User: Which surface of the target does this nanobody cover? The target is UPF0235 protein SAMN05660330_00324, a bacterial protein, and these are the two starting sequences.
Target: MPYLQSCKNGGVILELHVQPKASRTQISGLYGERLKVAVGSPPVDGKANKEIVSFFAKLLGVSKKNVEVVSGHKSRQKVVAVAGVAETAVRAQVKESMSCAG
Starting nanobody: QVQLQESGGGLVQPGGSLRLSCAASGFTLSIINYRWYRQAPGEEREFVAFIGRRTGVTNYADSVKGRFTISRDNGKNTLYLQMNSLKPEDTAVYFCVALDKGLRESWGQGTQVTVSS

Here is the predicted structure of the unmutated complex.
């Protein structure tokens, strides 16, 4: 998973490609070496960043304060840091979220 | 739609143990993980643990790490939460939750756990 890296402090880094105009926020696949994430708001909007923080906090079972957009605040290409969750749990939940089941 | 039914709650002394169960029925193919949340009186719901539906990979809130274990019975659609070394702070209604790919939640009715001398 080129879009997923561990940090020394036990957190993880996710490299995203953000796709706007979705009906709901979700992991929608891959875009090159980035994880494709659909959001409702435009990527340049602070709302998109909030949607992404809320999504990953909920997916990974951590507080929103443990999730931060650390790069690309106004870009389709964003980097998100997540603390308080093991890399193995993040890898598993991302894999489950890319299932084609319905 | 998935339906969830918790059981196993009760009154226990500090230091004691309980095992919660959650029976899942209905359509489960879109579910990505199962979870436990808890809610103490006057407080917001708090995440406790999740387990991946296909992978079996777990994660825990810091407040319960080393004391609680989430598990699933393969093929029986039953989720468990083993709670050891219980503290008064663990007193809450415990909810079983199924989370789908879009992060839509299906909730059980909850089961009361009370830890008191």
């Amino acid at each position: 998973m080129p879009y997923l890296q561990s940090c020394k402090n036990g957190g993880v880094i996710l490299e995203l490609h953000v796709q706007p105009k979705a009906s709901r926020t979700q992991i929608s696949g891959l875009y090159g070496e980035r994880l494709k994430v659909a959001v409702g708001s435009p990527p340049v909007d602070g709302k998109a960043n909030k949607e992404i923080v809320s999504f990953f906090a909920k997916l990974l079972g951590v507080s929103k304060k443990n999730v931060e957009v650390v790069s690309g605040h106004k870009s389709r290409q964003k980097v998100v840091a997540v603390a308080g969750v093991a890399e193995t749990a993040v890898r598993a939940q991302v894999k489950e979220s890319m299932s084609c089941a319905g | 739609q998935v339906q969830l039914q918790e059981s196993g709650g009760g009154l226990v002394q500090p230091g004691g143990s309980l095992r919660l169960s959650c029976a899942a029925s209905g359509f489960t193919l879109s579910i990505i993980n199962y979870r436990w949340y808890r809610q103490a009186p006057g407080e917001e719901r708090e995440f406790v643990a999740f387990i991946g539906r296909r992978t079996g990979v777990t994660n825990y809130a810091d407040s319960v790490k080393g004391r609680f274990t989430i598990s699933r019975d393969n093929g029986k659609n039953t989720l468990y939460l083993q709670m050891n070394s219980l503290k008064p702070e663990d007193t809450a209604v415990y909810f079983c939750v199924a989370l789908d790919k879009g992060l839509r939640e299906s909730w059980g009715q909850g089961t009361q756990v009370t830890v008191s001398s």

Reply: It covers a mixed patch built mostly from helices and loops. One part is greasy, with Phe55, Leu59, Leu60, Ala89 and Ala92. Around it lie polar and charged groups: Arg24, Lys58, Gln93 and Glu96, plus a tail running through Ser99 to Gly102. Numbering simply runs along each chain. Both the structures and the verdicts on binding come from computation, not from any laboratory measurement.

In the starting model, the binder's Arg35 hydrogen-bonds through its side chain to the backbone of the target's Lys58 and Leu59. Its Phe50 rests against Leu60 and Gln93, Asn59 bonds to the backbone of Leu60, and Glu105 forms a salt bridge with Lys58. This design is the first template.

User: The first candidate has two mutations in CDR3: arginine in place of Lys101 and methionine in place of Leu103. Lys101 bonds to the backbone of the target's Ser99, while Leu103 lies against Phe55, Lys58 and Leu59 and makes a backbone hydrogen bond to Lys58. What happens?

Reply: Predicted affinity holds about level, so the template stays as it is. Met103 reproduces all of Leu103's contacts, plausibly because both side chains are hydrophobic and similar in size. Arg101 loses the bond to Ser99 and only skims its neighbors, and the salt bridge from Glu105 to Lys58 also disappears.

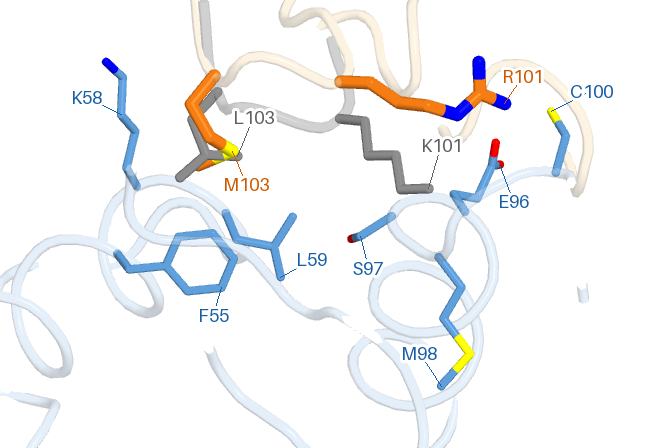
Arginine in place of Lys101 and methionine in place of Leu103, near the target's Phe55, Lys58, Leu59 and Glu96; the old side chains are gray, the new ones orange and the target's residues blue. Dashes in these pictures mark polar contacts in a single prediction; the text follows the consensus of the predictions, so the two can differ.

User: What about glutamine in place of Lys101 as a single mutation? The lysine still has its bond to the backbone of Ser99 in the template.

Reply: Predicted affinity falls, and the candidate is dropped. Gln101 rests against the target's Cys100 but no longer bonds to Ser99. Losing that bond may not be the whole story, since arginine lost it too, alongside the change at 103, without a predicted cost. Glutamine also lacks the positive charge that lysine and arginine share, which is a possible reason.

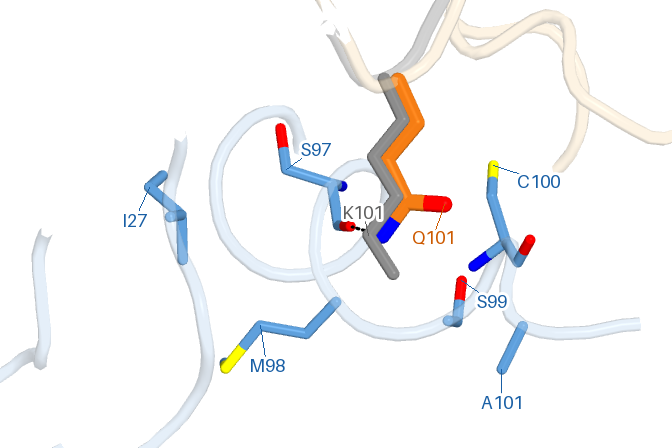
Glutamine in place of Lys101, beside the target's Ser99, Cys100 and Ala101.

User: The next candidate pairs glutamine in place of Thr55, in CDR2, with methionine in place of Leu103. Thr55 touches the target's Ala92 and Glu96 and hydrogen-bonds to Glu96 through both backbone and side chain. Leu103 has the contacts described earlier. Does the pair help?

Reply: Predicted affinity rises sharply, and both mutations enter the template. The contacts don't readily explain it. Gln55 has no steady contact, Met103 now sits against Gln26, Phe55 and Ser97, and the binder shifts on the target. Backbone bonds from Arg53 and Arg54 to Glu96 are lost, while the binder's Asn33 gains side-chain bonds to the backbone of Lys58 and Leu59. Those new polar bonds may contribute, but the credit can't be divided between the two mutations.

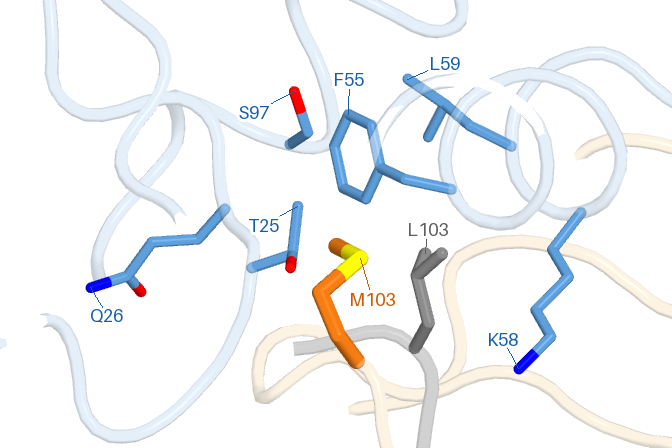
Methionine in place of Leu103, near the target's Gln26, Phe55, Lys58, Leu59 and Ser97.

User: With that template, consider leucine in place of Asn33, in CDR1, together with leucine in place of Met103. Asn33 now bonds to the backbone of Lys58 and Leu59, and Met103 lies against Gln26, Phe55 and Ser97.

Reply: Predicted affinity falls steeply, and the template is kept. The model no longer settles on a trustworthy way for the two proteins to dock, so there are no new contacts to interpret. Leucine at 33 cannot make asparagine's side-chain hydrogen bonds, which is a likely part of the problem, though the change at 103 came with it.

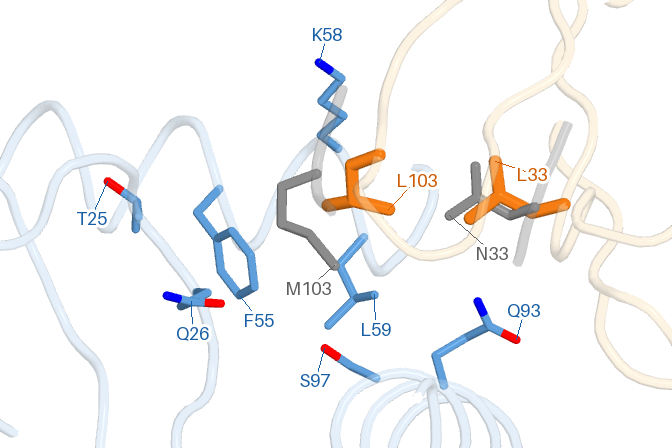
Leucine in place of Asn33 and of Met103, near the target's Phe55, Lys58, Leu59 and Gln93.

User: Two glycines change next: threonine in place of Gly52, in CDR2, and valine in place of Gly102, in CDR3. Gly52 only grazes the target's Gln93, and Gly102 makes a backbone bond to Arg24. Do side chains at these places pay off?

Reply: As a pair, yes: predicted affinity rises, and both are carried forward. Thr52 rests against Ala92 and Gln93 and hydrogen-bonds to Glu96. Val102 lies against Arg24, although the backbone bond there is gone. The binder shifts again, with Asn33 now bonding to Gln93 and Arg35 regaining its bond to the backbone of Leu59. A fair inference is that side chains fill space the glycines left open, but neither mutation is tested alone.

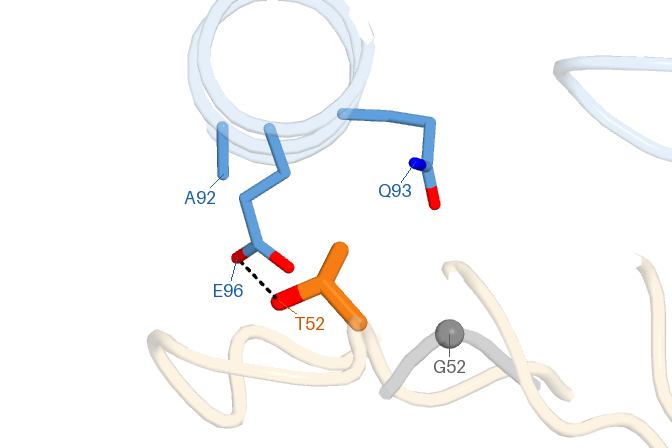
Threonine in place of Gly52, beside the target's Ala92, Gln93 and Glu96.

User: What does aspartate in place of Asn33 do? In the updated template, Asn33 hydrogen-bonds to the target's Gln93 and also rests against it.

Reply: Predicted affinity rises again, and aspartate joins the template. Asp33 keeps the hydrogen bond to Gln93. Around it, Ile32 moves against Glu96 and Phe50 against Gln93, while Thr52 trades its bond to Glu96 for simple contact. The contacts alone don't account for the gain; the added negative charge may suit a surface that includes Lys58 and Arg24.

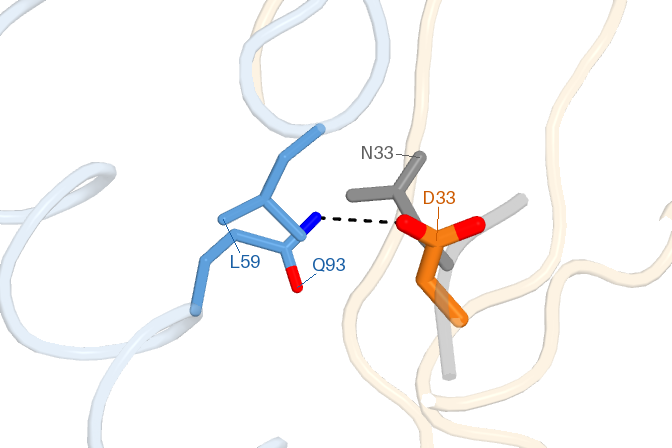
Aspartate in place of Asn33, near the target's Leu59 and Gln93.

User: Now a pair at the end of CDR2: phenylalanine in place of Val57 and glycine in place of Asn59. Val57 rests against the target's Ala92. Asn59 touches Ala89 and bonds through its side chain to the backbone of Leu60.

Reply: Predicted affinity falls a long way, so neither is kept. Phe57 still reaches Ala92, but Gly59 has no steady contact. Elsewhere Asp33 loses its bond to Gln93, and Phe50 loses Leu60. Glycine has no side chain with which to replace asparagine's bond, a probable factor, though the bulkier residue at 57 may share the blame.

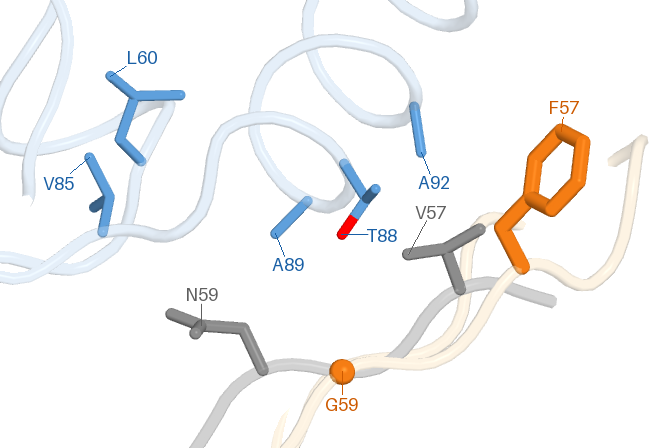
Phenylalanine in place of Val57 and glycine in place of Asn59, near the target's Leu60, Ala89 and Ala92.

User: Between those two positions, what about alanine in place of Thr58? The threonine only brushes the target's Ala89.

Reply: Predicted affinity is essentially unchanged, and the template stands. Ala58 makes no steady contact. Little was touching the target here, so trimming the side chain probably removes little.

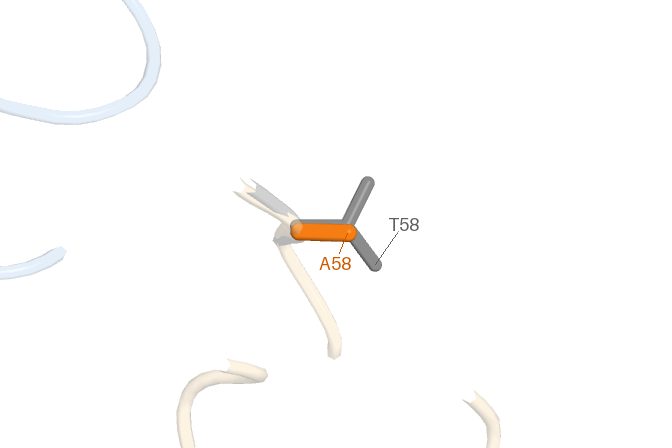
Alanine in place of Thr58, with no target residue close enough to be drawn.

User: At position 102, how does tryptophan in place of Val102 compare? The valine lies against the target's Arg24 and Gln26.

Reply: There is no real change in predicted affinity, so valine remains. Trp102 keeps both neighbors and adds a hydrogen bond to Gln26. The contacts don't show why that addition brings no gain; they suggest only that this spot has room for a large aromatic group.

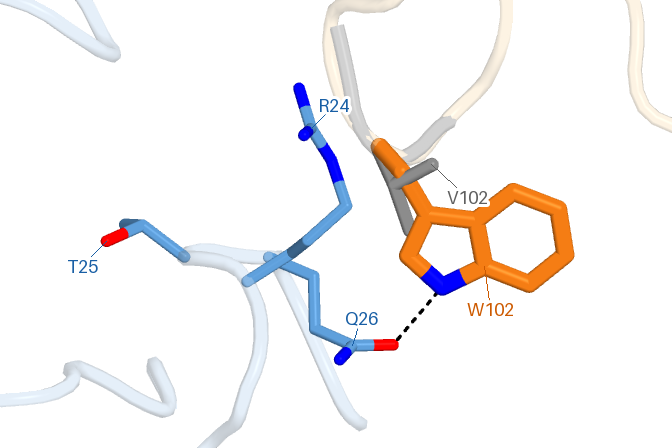
Tryptophan in place of Val102, beside the target's Arg24 and Gln26.

User: And methionine in place of Leu29, in CDR1? The leucine just grazes the target's Ala101 and Gly102.

Reply: Predicted affinity stays where it was, and so does the template. Met29 settles against Ala101. One flexible hydrophobic residue replaces another at the edge of the interface, which probably explains the small effect.

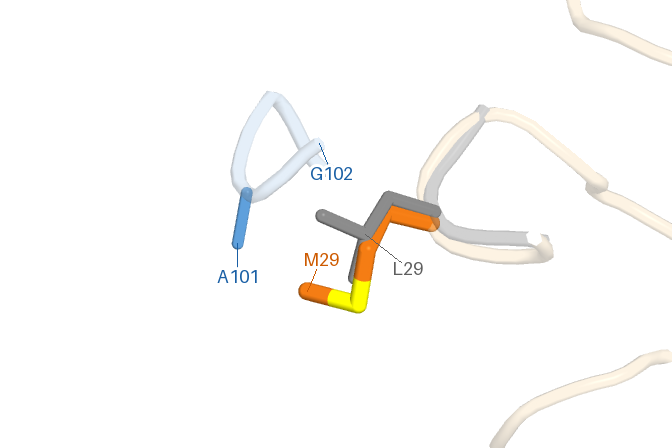
Methionine in place of Leu29, beside the target's Ala101 and Gly102.

User: What if tryptophan takes the place of Arg35? That arginine's side chain bonds to the backbone of the target's Lys58 and Leu59.

Reply: Predicted affinity drops drastically, and the mutation is rejected. No dependable docking emerges from the model. Tryptophan is bulky and uncharged and cannot reproduce arginine's set of hydrogen bonds, so losing that anchor is the likely reason.

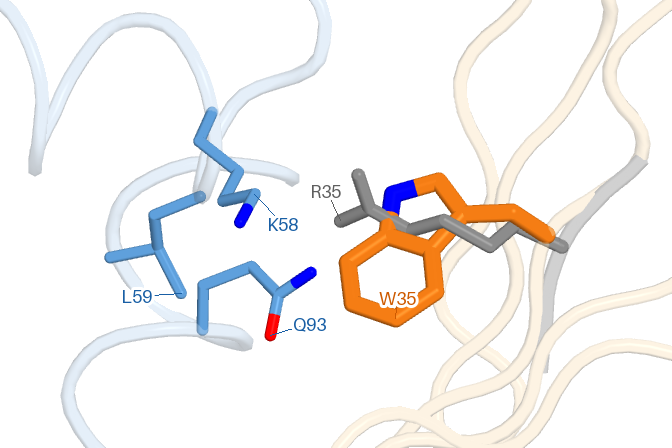
Tryptophan in place of Arg35, laid onto the earlier design's pose, near the target's Lys58, Leu59 and Gln93.

User: Return to position 33, with glycine in place of Asp33. The aspartate bonds to the target's Gln93.

Reply: Predicted affinity falls, and aspartate stays. Gly33 merely grazes Gln93. Arg35 and the backbone of Ile32 pick up bonds to Gln93, but Gln55 loses its bond to Glu96 and Arg54 its contact with Ser99. The loss of a polar, charged side chain at 33 probably outweighs those replacements.

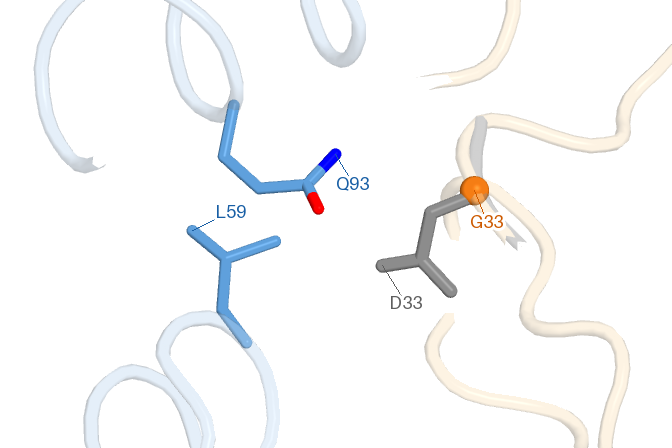
Glycine in place of Asp33, near the target's Leu59 and Gln93.

User: The next candidate has tyrosine in place of Ile32 and leucine in place of Asn59. Ile32 rests against the target's Glu96, and Asn59 still touches Ala89 and bonds to the backbone of Leu60.

Reply: Predicted affinity collapses, and the template is retained. The docking is too uncertain to read any contacts. Leucine, like glycine before it, cannot supply asparagine's hydrogen bond, which may well matter, but tyrosine at 32 could also be at fault.

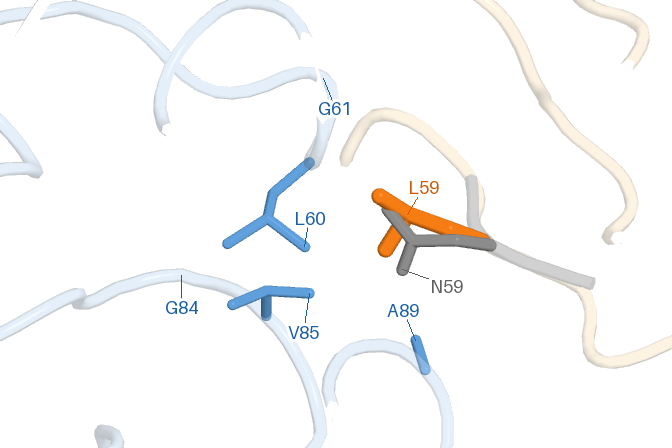
Leucine in place of Asn59, laid onto the earlier design's pose, near the target's Leu60, Gly61, Val85 and Ala89.

User: What about glutamate in place of Ile32 with lysine in place of Arg54? Ile32 sits against Glu96. Arg54 touches Glu96 and Ser99, makes a backbone bond to Glu96, and bonds through its side chain to the backbone of Ala101 and Gly102.

Reply: Again the predicted affinity falls severely, and neither mutation is adopted. The model gives no reliable docking. A glutamate at 32 would bring negative charge close to the target's Glu96, so repulsion is a reasonable suspicion. The pair doesn't reveal how much the lysine contributes.

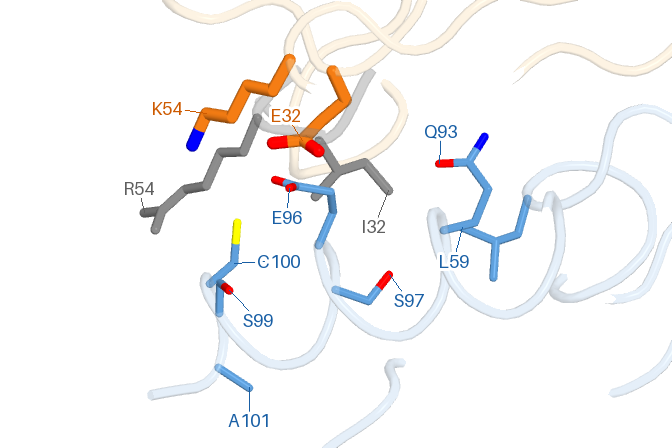
Glutamate in place of Ile32 and lysine in place of Arg54, near the target's Glu96, Ser99 and Ala101.

User: Does arginine in place of Lys101, now as a single mutation, behave differently? In this template the lysine only grazes Gln26, Phe55, Ser97 and Ser99.

Reply: Predicted affinity is about the same, so lysine remains. Arg101 skims Gln26, Phe55 and Ser97. Both residues are long and positively charged, which fits the even result.

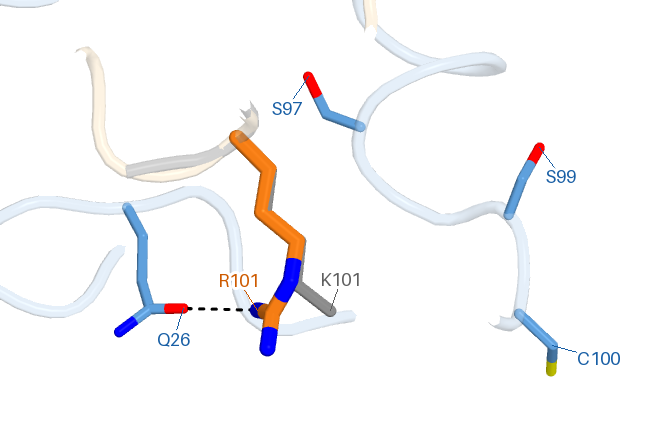
Arginine in place of Lys101, near the target's Gln26, Ser97, Ser99 and Cys100.

User: At the start of CDR3, consider arginine in place of Leu99. The leucine lightly touches the target's Lys58.

Reply: Predicted affinity plunges, and leucine stays. Arg99 actually makes firmer contact with Lys58, but two positive charges now sit together, and repulsion between them is the likely cost. Arg54 also loses its contact with Ser99.

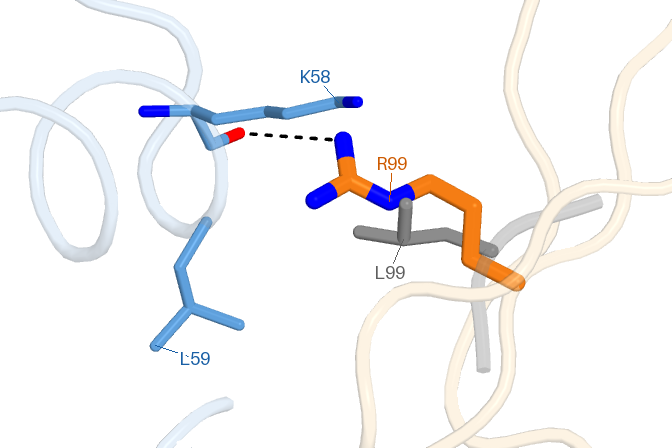
Arginine in place of Leu99, near the target's Lys58 and Leu59.

User: Another pair: phenylalanine in place of Ile32 and isoleucine in place of Glu105. Ile32 rests against Glu96, while Glu105 lies against Lys58 and holds a salt bridge with it.

Reply: Predicted affinity sinks dramatically, and the template is unchanged. Phe32 turns to Leu59 and Gln93, while Ile105 only grazes Lys58. Thr52 gains a bond to Glu96, without rescuing the candidate. Isoleucine has no charge to pair with the lysine, so the lost salt bridge is a plausible cause, though the aromatic group at 32 may also hurt.

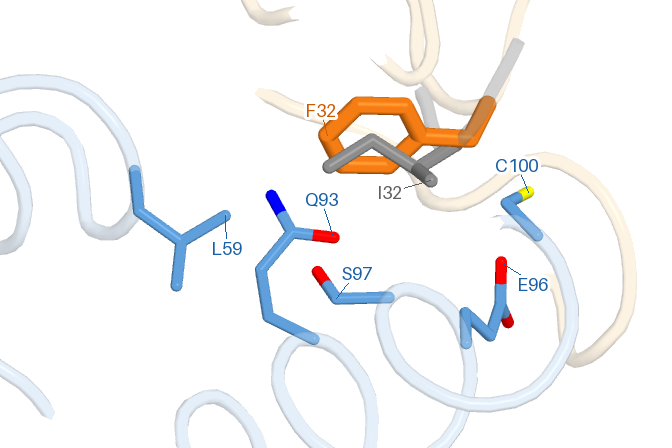
Phenylalanine in place of Ile32, near the target's Leu59, Gln93 and Glu96.

User: And glycine in place of Arg53, in CDR2? The arginine makes light contact with the target's Glu96 and Ala101.

Reply: Predicted affinity falls, and arginine is kept. Gly53 still grazes Glu96 but leaves Ala101. Removing a positive charge close to the acidic Glu96 is a likely reason, even though the arginine's contact was slight.

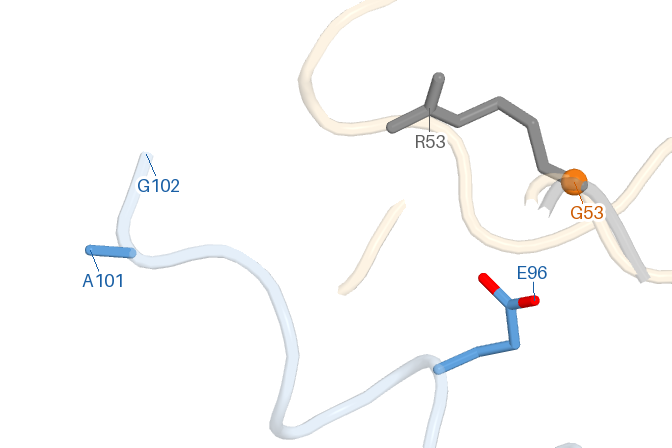
Glycine in place of Arg53, near the target's Glu96, Ala101 and Gly102.

User: Which design stands as the best overall, and what does it contain?

Reply: It is the template that took in aspartate at 33. It differs from the start by Asp33, Thr52, Gln55, Val102 and Met103, and its predicted affinity is far above that of the starting design. In its model, Gln55 reaches Ala92, Lys95 and Glu96, and Met103 is back against Phe55, Lys58 and Leu59.
Best nanobody: QVQLQESGGGLVQPGGSLRLSCAASGFTLSIIDYRWYRQAPGEEREFVAFITRRQGVTNYADSVKGRFTISRDNGKNTLYLQMNSLKPEDTAVYFCVALDKVMRESWGQGTQVTVSS

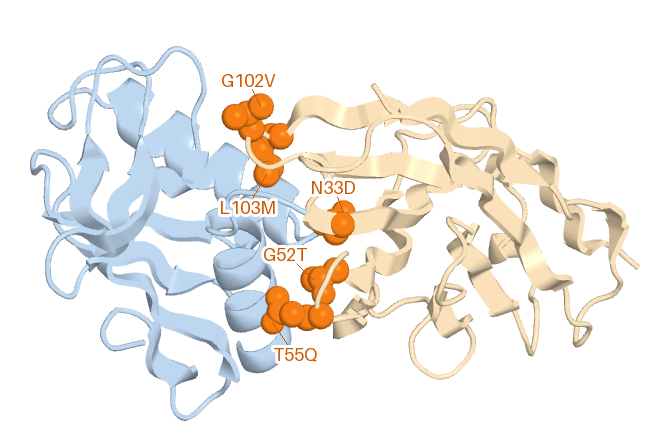
The whole final complex, with the target in pale blue, the binder in pale orange and the side chains that differ from the start as orange spheres.

User: So what does this target want from a binder?

Reply: The predictions favor polar anchors around a modest greasy core. Arg35 should stay, since its side chain holds the backbone of Lys58 and Leu59 and tryptophan fails there. Position 33, facing Gln93, favors aspartate, with asparagine next and glycine worse; leucine did badly, but in a pair. Asn59 also looks worth keeping for its bond to the backbone of Leu60, although both of its replacements came with other mutations.

Charge should match the neighborhood. Near Lys58, the predictions favor keeping Glu105, with some doubt because it changed only in a pair, and they speak clearly against arginine at 99. Near Glu96, Arg53 is preferred to glycine. Position 101 accepts lysine or arginine, while glutamine did worse in the starting design.

Ile32 is best left alone: tyrosine, glutamate and phenylalanine all accompanied steep predicted losses, though never as single mutations. Threonine at 52 with valine at 102, and glutamine at 55 with methionine at 103, are favored as pairs, with no separate credit. Position 102 also accepts tryptophan, and positions 29 and 58 tolerate small changes, so they offer little leverage. The main things to avoid are losing the polar anchors and placing like charges together.